Mutating a minibinder against an eL8-family protein

The target is a ribosomal protein eL8/eL30/eS12/Gadd45 domain-containing protein from Heterotrichida.

Target sequence: MVDEPHKKKKSEEQPFRSPIADPFAESSLSKKIVKVTSKFSEGGLAKRGVKEVVKALKKKKRGIVILAGDITPIELVAHIPVICENNGNPYIYVKTKDYLGTASLSKRPTTVFMLSRPPKAHDLKDAYDELYEEISNINPYLQDK

Starting binder: QRRYERAQELFDEMKENPERAEELLYELAELFRGNRRLEKIIEVLIPRYRKANPAERVKFIDGIEDMFREMGFDRQF

Structure prediction before any mutation:
């Protein structure tokens, strides 16, 4: 078998990972995040970029926040996890801004993306709740010890 | 609140006394002791500050100050 002897898509390079990029989504969770993010982007339940996400978080909007793990310098985005922890919003890092851009159906790299909490009757509510719980369970900064 | 006000005083002092800025960054880290995320952020920032020349340090402090203002936009303001 020789059609893909190394990694699936990114065999050419290992992306830089910021020292603050934790928690970091593993491959299977990353694929789920991509699928759900695409649906939220299509459904108009998404906020993209630092300004829009911070604005929503300051208004105490509920949602799941996804950050790119390759952003430098860190002061561009380091406040977002802090705000999320204060609000109780789950957050997680994925590998790169290009990966998150593709997931959010954008031609441009995406630094941060927010999945807005859907109304209870919305088709995406179950997918949201499942992802919310998965990210909350693995994020050590959100767990009350 | 008082912690945020103290942080602002530290940033003002860093700008006026650049030779003390590393000491003041450690004081900033102590101010937020117990917050694992902020401790990690400051721990990452200190070595970058050490490597910066004086002009870069001015811009660096401004950037950190802006980042902390975004964080301190809590219910107390």
């Amino acid at each position: 078998m020789v059609d893909e002897p190394h990694k699936k898509k990114k065999s050419e390079e290992q992306p830089f990972r910021s020292p603050i990029a934790d928690p970091f989504a593993e491959s299977s969770l990353s694929k789920k995040i991509v699928k759900v993010t695409s649906k939220f982007s299509e459904g108009g339940l998404a906020k993209r970029g630092v300004k829009e996400v911070v604005k929503a978080l300051k208004k105490k909007k509920r949602g799941i926040v996804i950050l790119a793990g390759d952003i430098t310098p860190i002061e561009l985005v380091a406040h977002i996890p802090v705000i999320c922890e204060n609000n109780g919003n789950p957050y997680i890092y994925v590998k790169t801004k290009d990966y998150l851009g593709t997931a959010s159906l954008s031609k441009r790299p995406t630094t941060v993306f927010m999945l807005s909490r859907p109304p209870k009757a919305h088709d995406l509510k179950d997918a949201y709740d499942e992802l919310y719980e998965e990210i909350s369970n693995i994020n050590p900064y959100l767990q009350d010890k | 609140q008082r912690r945020y006000e103290r942080a602002q005083e530290l940033f003002d002092e860093m700008k006026e006394n650049p030779e003390r800025a590393e000491e003041l960054l450690y004081e900033l880290a102590e101010l937020f002791r117990g917050n694992r995320r902020l401790e990690k952020i400051i721990e990452v920032l200190i070595p970058r500050y050490r490597k910066a020349n004086p002009a870069e340090r001015v811009k660096f402090i401004d950037g950190i100050e802006d980042m902390f203002r975004e964080m301190g936009f809590d219910r107390q303001f």

All structures and binding effects here are predicted by computation, not measured in a laboratory.

Problem 1. Binder R37 forms salt bridges with target D22 and E85, makes hydrogen bonds, and lies against target P81 and V82. Binder F73 has no lasting contact. Is predicted binding enhanced by R37L with F73A?

Solution. Yes, enhanced, and this becomes the parent sequence. L37 gives up the polar bonds but still covers target P81, V82 and E85, while A73 stays clear. Leucine probably suits this largely nonpolar patch, though the trial does not separate the mutations.

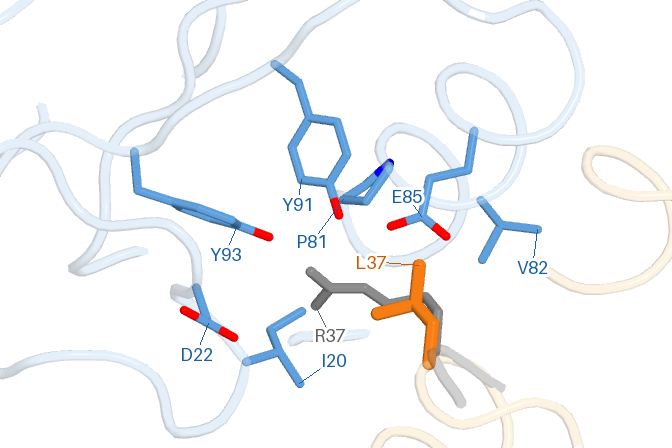
R37L near target D22, P81, V82 and E85, with the old side chain gray, the new one orange and target residues blue. These views use one predicted model apiece and draw its polar contacts as dashes; the text counts only contacts that most of the models share.

Problem 2. Binder R48 pairs with target E75, while binder E70 has a backbone hydrogen bond with target K58 and rests against H79. If the binder carried R48K and E70M, would predicted binding get stronger?

Solution. No, it would weaken, so the parent sequence stays. Both replacements keep those contacts, and binder D74 reaches target K58. The contacts do not explain the decline.

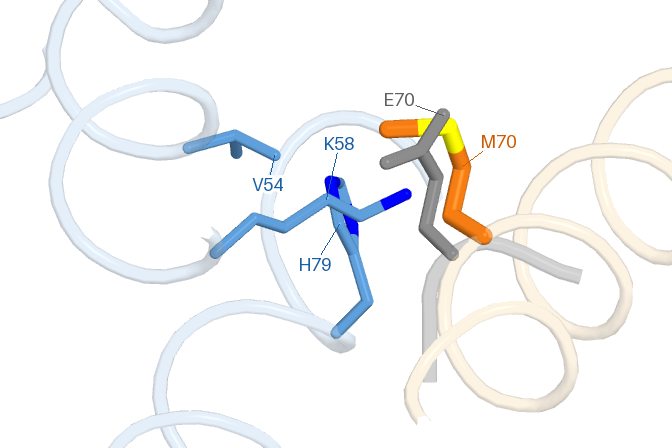
E70M beside target V54, K58 and H79.

Problem 3. Binder L37 covers target P81, V82 and E85, and binder E70, G72 and R75 lie near target K58. If we make L37E, E70D, G72N and R75K, do we lose predicted affinity?

Solution. Yes, it falls sharply, and the mutations are dropped. No reliable complex emerges. One suspect is E37, which would put negative charge on a nonpolar patch beside target E85.

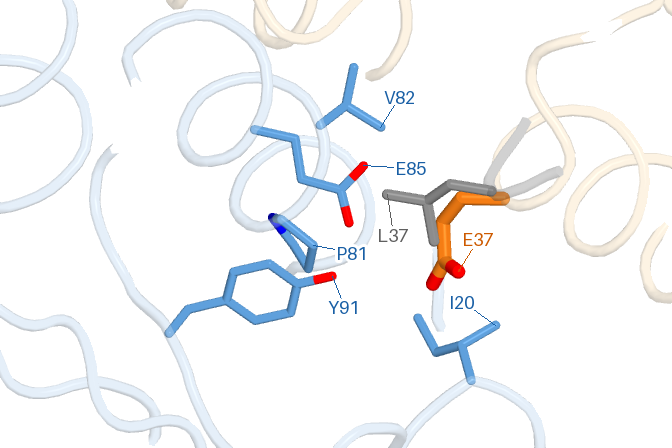
L37E overlaid on the parent's pose, near target P81, V82 and E85.

Problem 4. In helix 3, binder L38 touches target V82 and binder L45 touches target I74. Is modelled binding enhanced by L38T with L45V?

Solution. No, it is greatly diminished, and the parent sequence stands. T38 only grazes target V82 and V45 loses contact, although binder I64 meets target E75. The shorter side chains probably leave nonpolar surface uncovered.

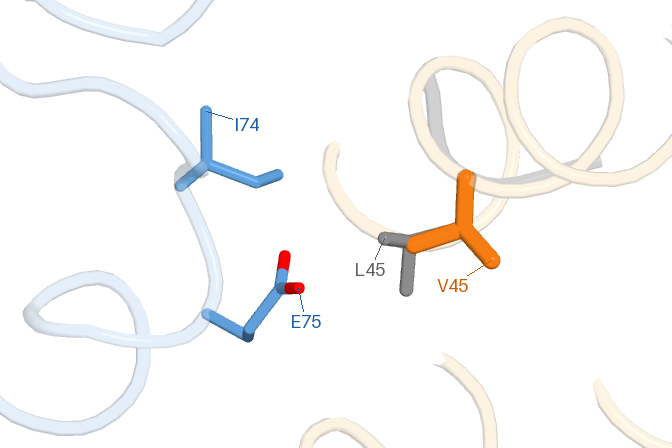
L45V beside target I74 and E75.

Problem 5. Binder Y4 brushes target V82, and E70, in binder helix 4, contacts target K58 and H79. With Y4Q and E70P, would computed binding get stronger?

Solution. No, it would weaken severely, so neither is kept. The binder cannot be placed reliably. Proline lacks a backbone amide hydrogen and may distort the helix.

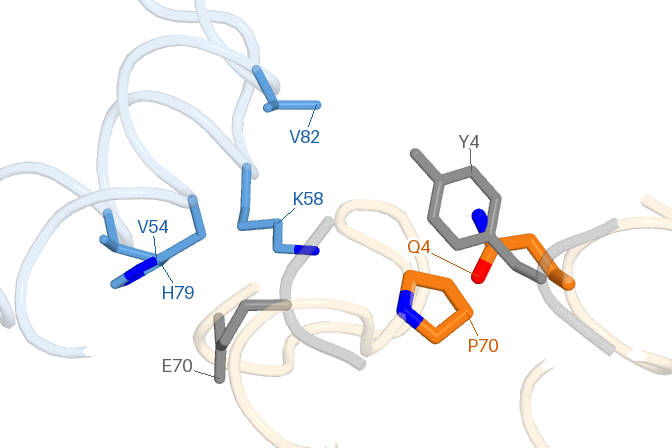
E70P and Y4Q overlaid on the parent's pose, near target K58, H79 and V82.

Problem 6. Binder A29 sits away from the target, and binder F60 skims target E75. If we make A29L and F60K, do we lose predicted affinity?

Solution. No, we gain it, giving a new parent sequence. K60 forms a salt bridge with target E75 as binder R48 loses its own. Lysine plausibly suits this acid better than phenylalanine, though L29, still without contact, could help indirectly.

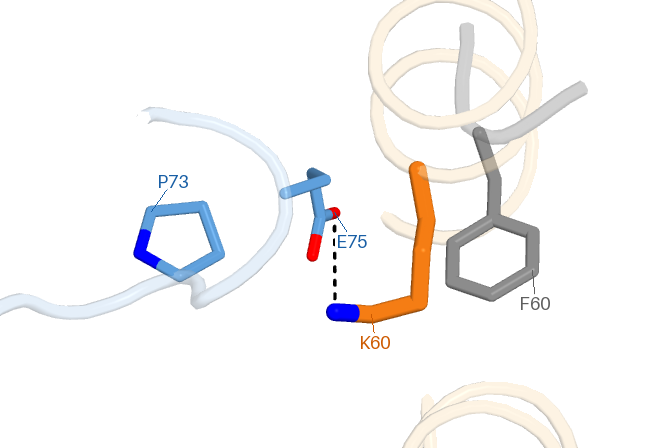
F60K beside target P73 and E75.

Problem 7. Binder L37 covers the patch around target V82, and binder K40 grazes target P19 and I20. Binder K60 and E70 form salt bridges with target E75 and K58, respectively. Is predicted binding enhanced by L37Q, K40E, K60Y and E70H together?

Solution. No, it is much diminished, and the set is discarded. No credible docking remains. Removing those charge pairs while making position 37 polar may be too much at once.

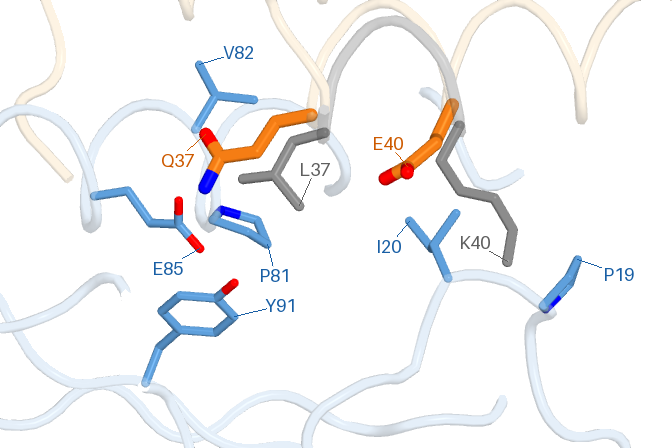
L37Q and K40E overlaid on the parent's pose, near target P19, I20, V82 and E85.

Problem 8. Binder R36 touches target E85 and Y141, binder I41 meets target A78, binder V44 meets target P19 and I74, and binder E70 pairs with target K58. With R36Y, I41E, V44M and E70M, would modelled binding get stronger?

Solution. No, it would weaken drastically, so the parent sequence remains. The binding arrangement becomes uncertain. Burying E41's charge against target A78 is one plausible cause.

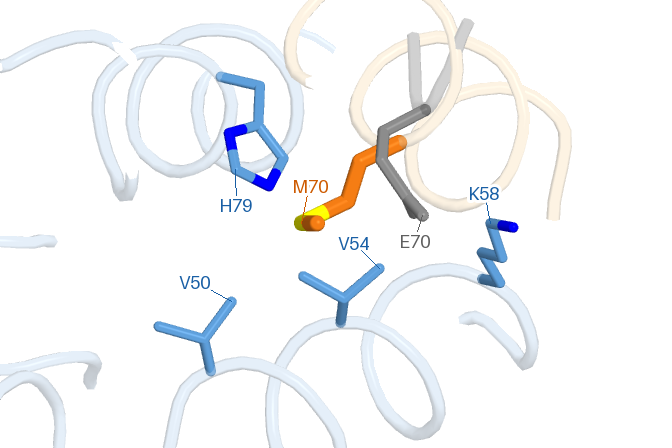
E70M overlaid on the parent's pose, near target V54, K58 and H79.

Problem 9. Binder L45 touches target I74, and binder E70 pairs with target K58 beside H79. If we make L45M and E70Q, do we lose computed affinity?

Solution. Yes, it falls, and both are rejected. M45 still meets target I74, while Q70 trades the salt bridge for hydrogen bonds with target K58 and H79. Binder R36 also loses its bridge to target E85. Either those losses or methionine's flexibility could matter.

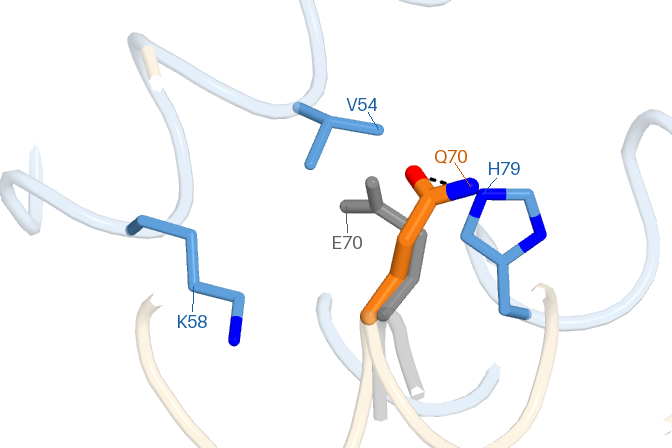
E70Q beside target V54, K58 and H79.

Problem 10. Binder I41 meets target A78, binder K60 and I64 contact target E75, and binder R75 brushes target K58. Is predicted binding enhanced by I41L, K60N, I64N and R75Y?

Solution. No, it is strongly diminished, and the parent sequence holds. No dependable complex forms. The asparagines remove charge and nonpolar bulk near target E75, and leucine may fit A78 poorly.

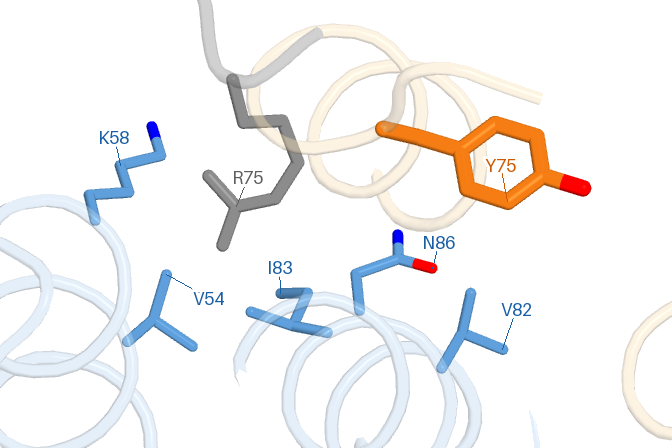
R75Y overlaid on the parent's pose, near target K58, I83 and N86.

Problem 11. Binder I64 rests against target E75, and binder E70 pairs with target K58. With I64M and E70K, would predicted binding get stronger?

Solution. No, it would weaken, so neither is retained. M64 hardly reaches target E75. K70 touches target H79 and has a backbone hydrogen bond with K58, but like charges now replace the salt bridge, a possible cost.

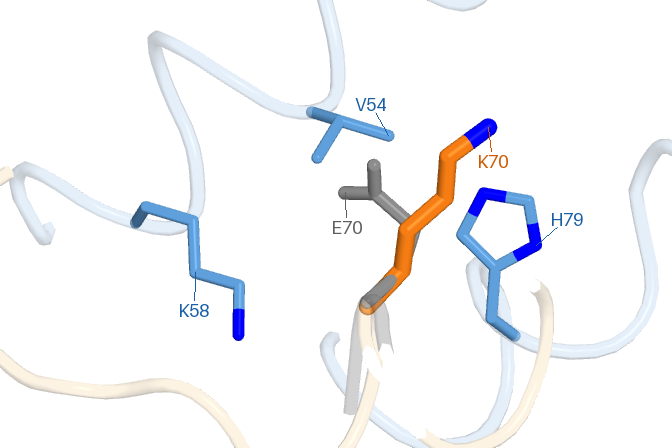
E70K beside target V54, K58 and H79.

Problem 12. Binder R36 pairs with target E85 and leans on Y141, while binder I41 meets target A78. If we make R36N and I41M, do we lose modelled affinity?

Solution. Yes, it falls steeply, and the parent sequence stays. The binder finds no trustworthy placement. Every substitution of I41 accompanies a large loss, suggesting its branched shape matters, but none occurs alone.

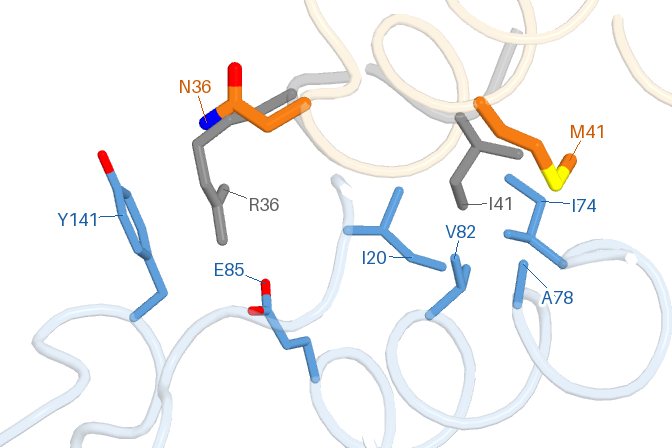
I41M and R36N overlaid on the parent's pose, near target A78, E85 and Y141.

Problem 13. Binder G63 just reaches target E75, and binder R75 skims target K58. Is computed binding enhanced by G63Y with R75A?

Solution. No, diminished, and the pair is dropped. Y63 lies against target E75 and L76 and hydrogen-bonds to the L76 backbone, while A75 loses contact. The added contacts do not account for the result.

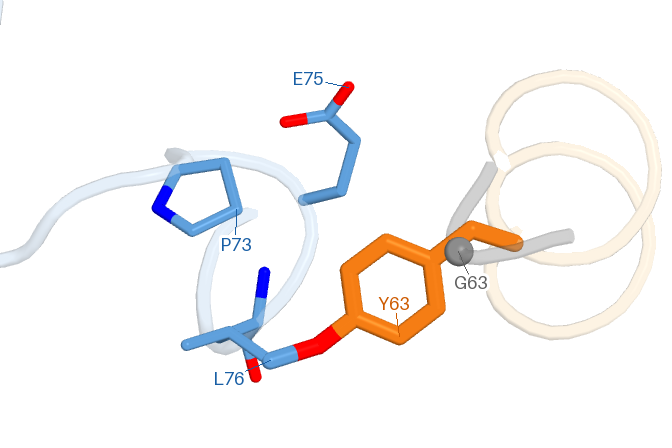
G63Y beside target P73, E75 and L76.

Problem 14. Binder M67 spans target E75, A78 and H79, and binder M71 touches target H79 and V82. With M67Y and M71L, would predicted binding get stronger?

Solution. No, it would weaken greatly, leaving the parent sequence in place. No convincing complex results. A rigid ring may not fit where flexible M67 does.

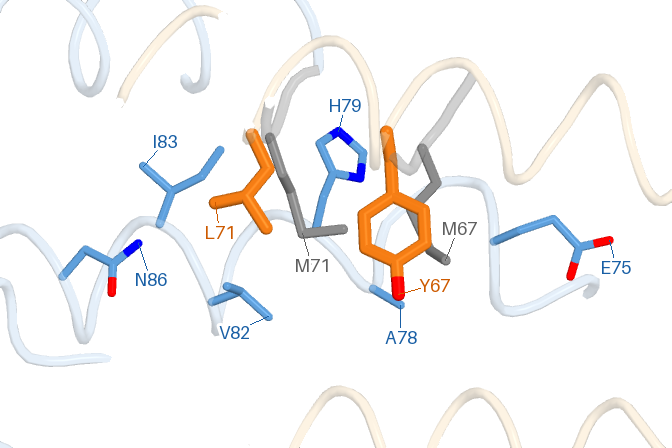
M67Y and M71L overlaid on the parent's pose, near target A78, H79 and V82.

Problem 15. Binder R48 now only grazes target P19 and I74, and R75, in a binder loop, brushes target K58. If we make R48Q and R75I, do we lose predicted affinity?

Solution. No, we gain it, and both enter the parent sequence. Q48 stays marginal, but I75 settles against target I83 and N86. Binder K60 lies against target E75, and binder M71 gains a backbone hydrogen bond with target K58, whose salt bridge to binder E70 disappears. New nonpolar contact and less positive charge near K58 may both help.

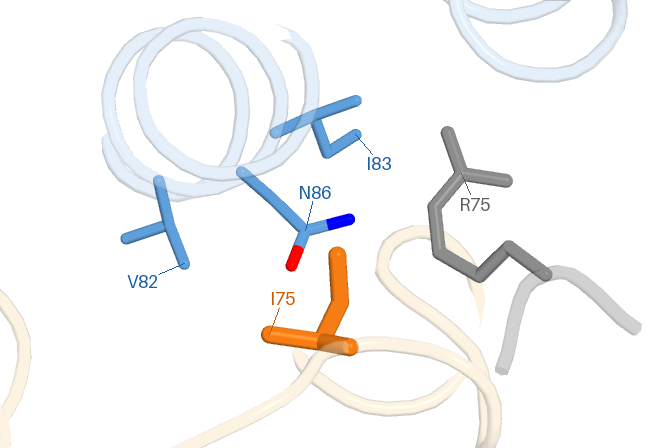
R75I near target V82, I83 and N86, with the old binder overlaid on the new pose.

Problem 16. Binder G63 skims target E75, and binder M67 spans target E75, A78 and H79. Is modelled binding enhanced by G63M with M67F?

Solution. No, diminished, so neither is adopted. M63 reaches target P73 and E75, and binder I75 adds target V82. However, F67 misses target E75, and binder M71 loses target K58 and H79. Extra bulk may unseat helix 4, consistent with both tyrosine trials at these positions.

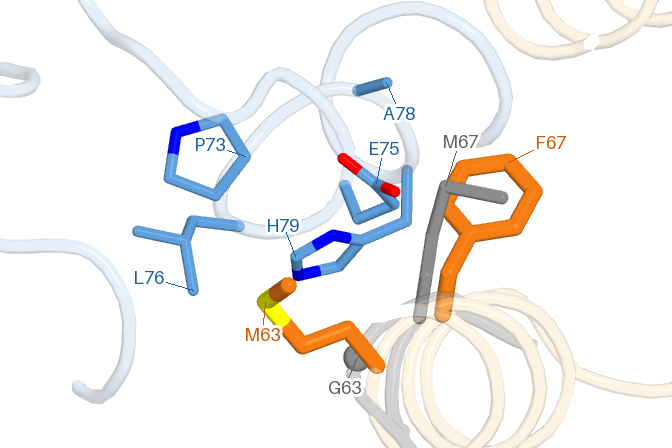
M67F and G63M near target P73, E75, A78 and H79.

Problem 17. Binder K40 hydrogen-bonds to the backbone of target P19 and touches I20, while binder M71 contacts target K58, H79 and V82. With K40M and M71S, would computed binding get stronger?

Solution. No, it would stay about the same, and the parent sequence is kept. M40 retains only target I20, and S71 only target V82. Gains elsewhere, including a restored bridge from binder E70 to target K58, may offset the losses.

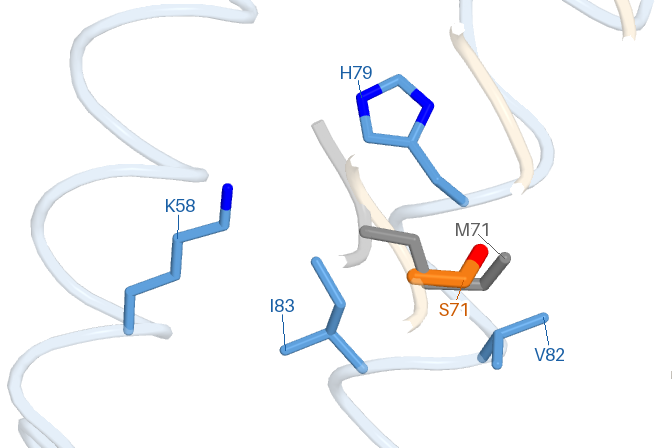
M71S beside target K58, H79 and V82.

Problem 18. Binder L31 and P47 have no lasting contact, binder E70 hydrogen-bonds with target K58 and H79, and binder D74 forms a salt bridge with target K58. If we make L31T, P47E, E70Q and D74N, do we lose predicted affinity?

Solution. No, we gain it, and all join the parent sequence. Q70 still contacts target K58 and H79, while N74 gives up the bridge and grazes target N86. Binder L37 and V44 pick up target Y141 and I20, respectively. T31 and E47 stay clear, but removing proline may steady helix 3. Since E70Q also appears in the loss in trial 9, its own effect is unclear.

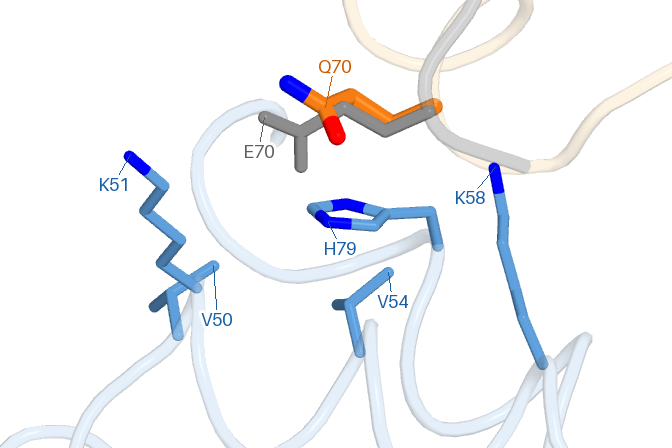
E70Q beside target V54, K58 and H79.

Problem 19. Binder R2 lies off the interface, and binder M71 touches target H79 and V82. Is predicted binding enhanced by R2P with M71L?

Solution. No, it is essentially unaltered, and the parent sequence stays. P2 remains clear and L71 keeps methionine's contacts. This tolerance points to M67Y as the likelier cause in trial 14, albeit in a different parent.

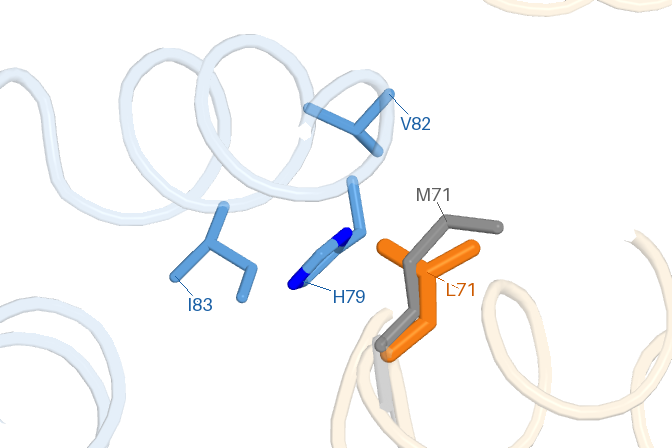
M71L beside target H79, V82 and I83.

The best design comes from trial 18 and is predicted to bind far better than the starting binder: QRRYERAQELFDEMKENPERAEELLYELLETFRGNRLLEKIIEVLIEQYRKANPAERVKKIDGIEDMFRQMGANIQF

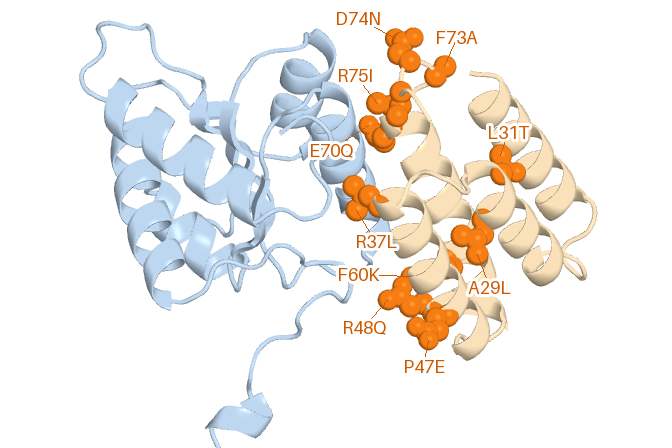
The final complex, with the target pale blue, the binder pale orange and side chains changed from the start as orange spheres.

The predictions favor a largely nonpolar face on binder helix 3: L37 over target P81, V82, E85 and Y141, I41 against target A78, V44 against target P19, I20 and I74, and L45 against target I74. Binder R36 borders this face at target Y141. In helix 4 they favor positive K60 by target E75, flexible M67 across target A78 and H79, and glutamate or glutamine at 70 by target K58. Position 71 appears tolerant, and the binder loop does well with nonpolar I75 against target I83 and N86.

They disfavor polar residues at binder position 37, replacing I41, shortening L38 and L45, adding bulk at 63, rings at 67, and proline or lysine at 70. Because the mutations come in groups, each preference is an inference.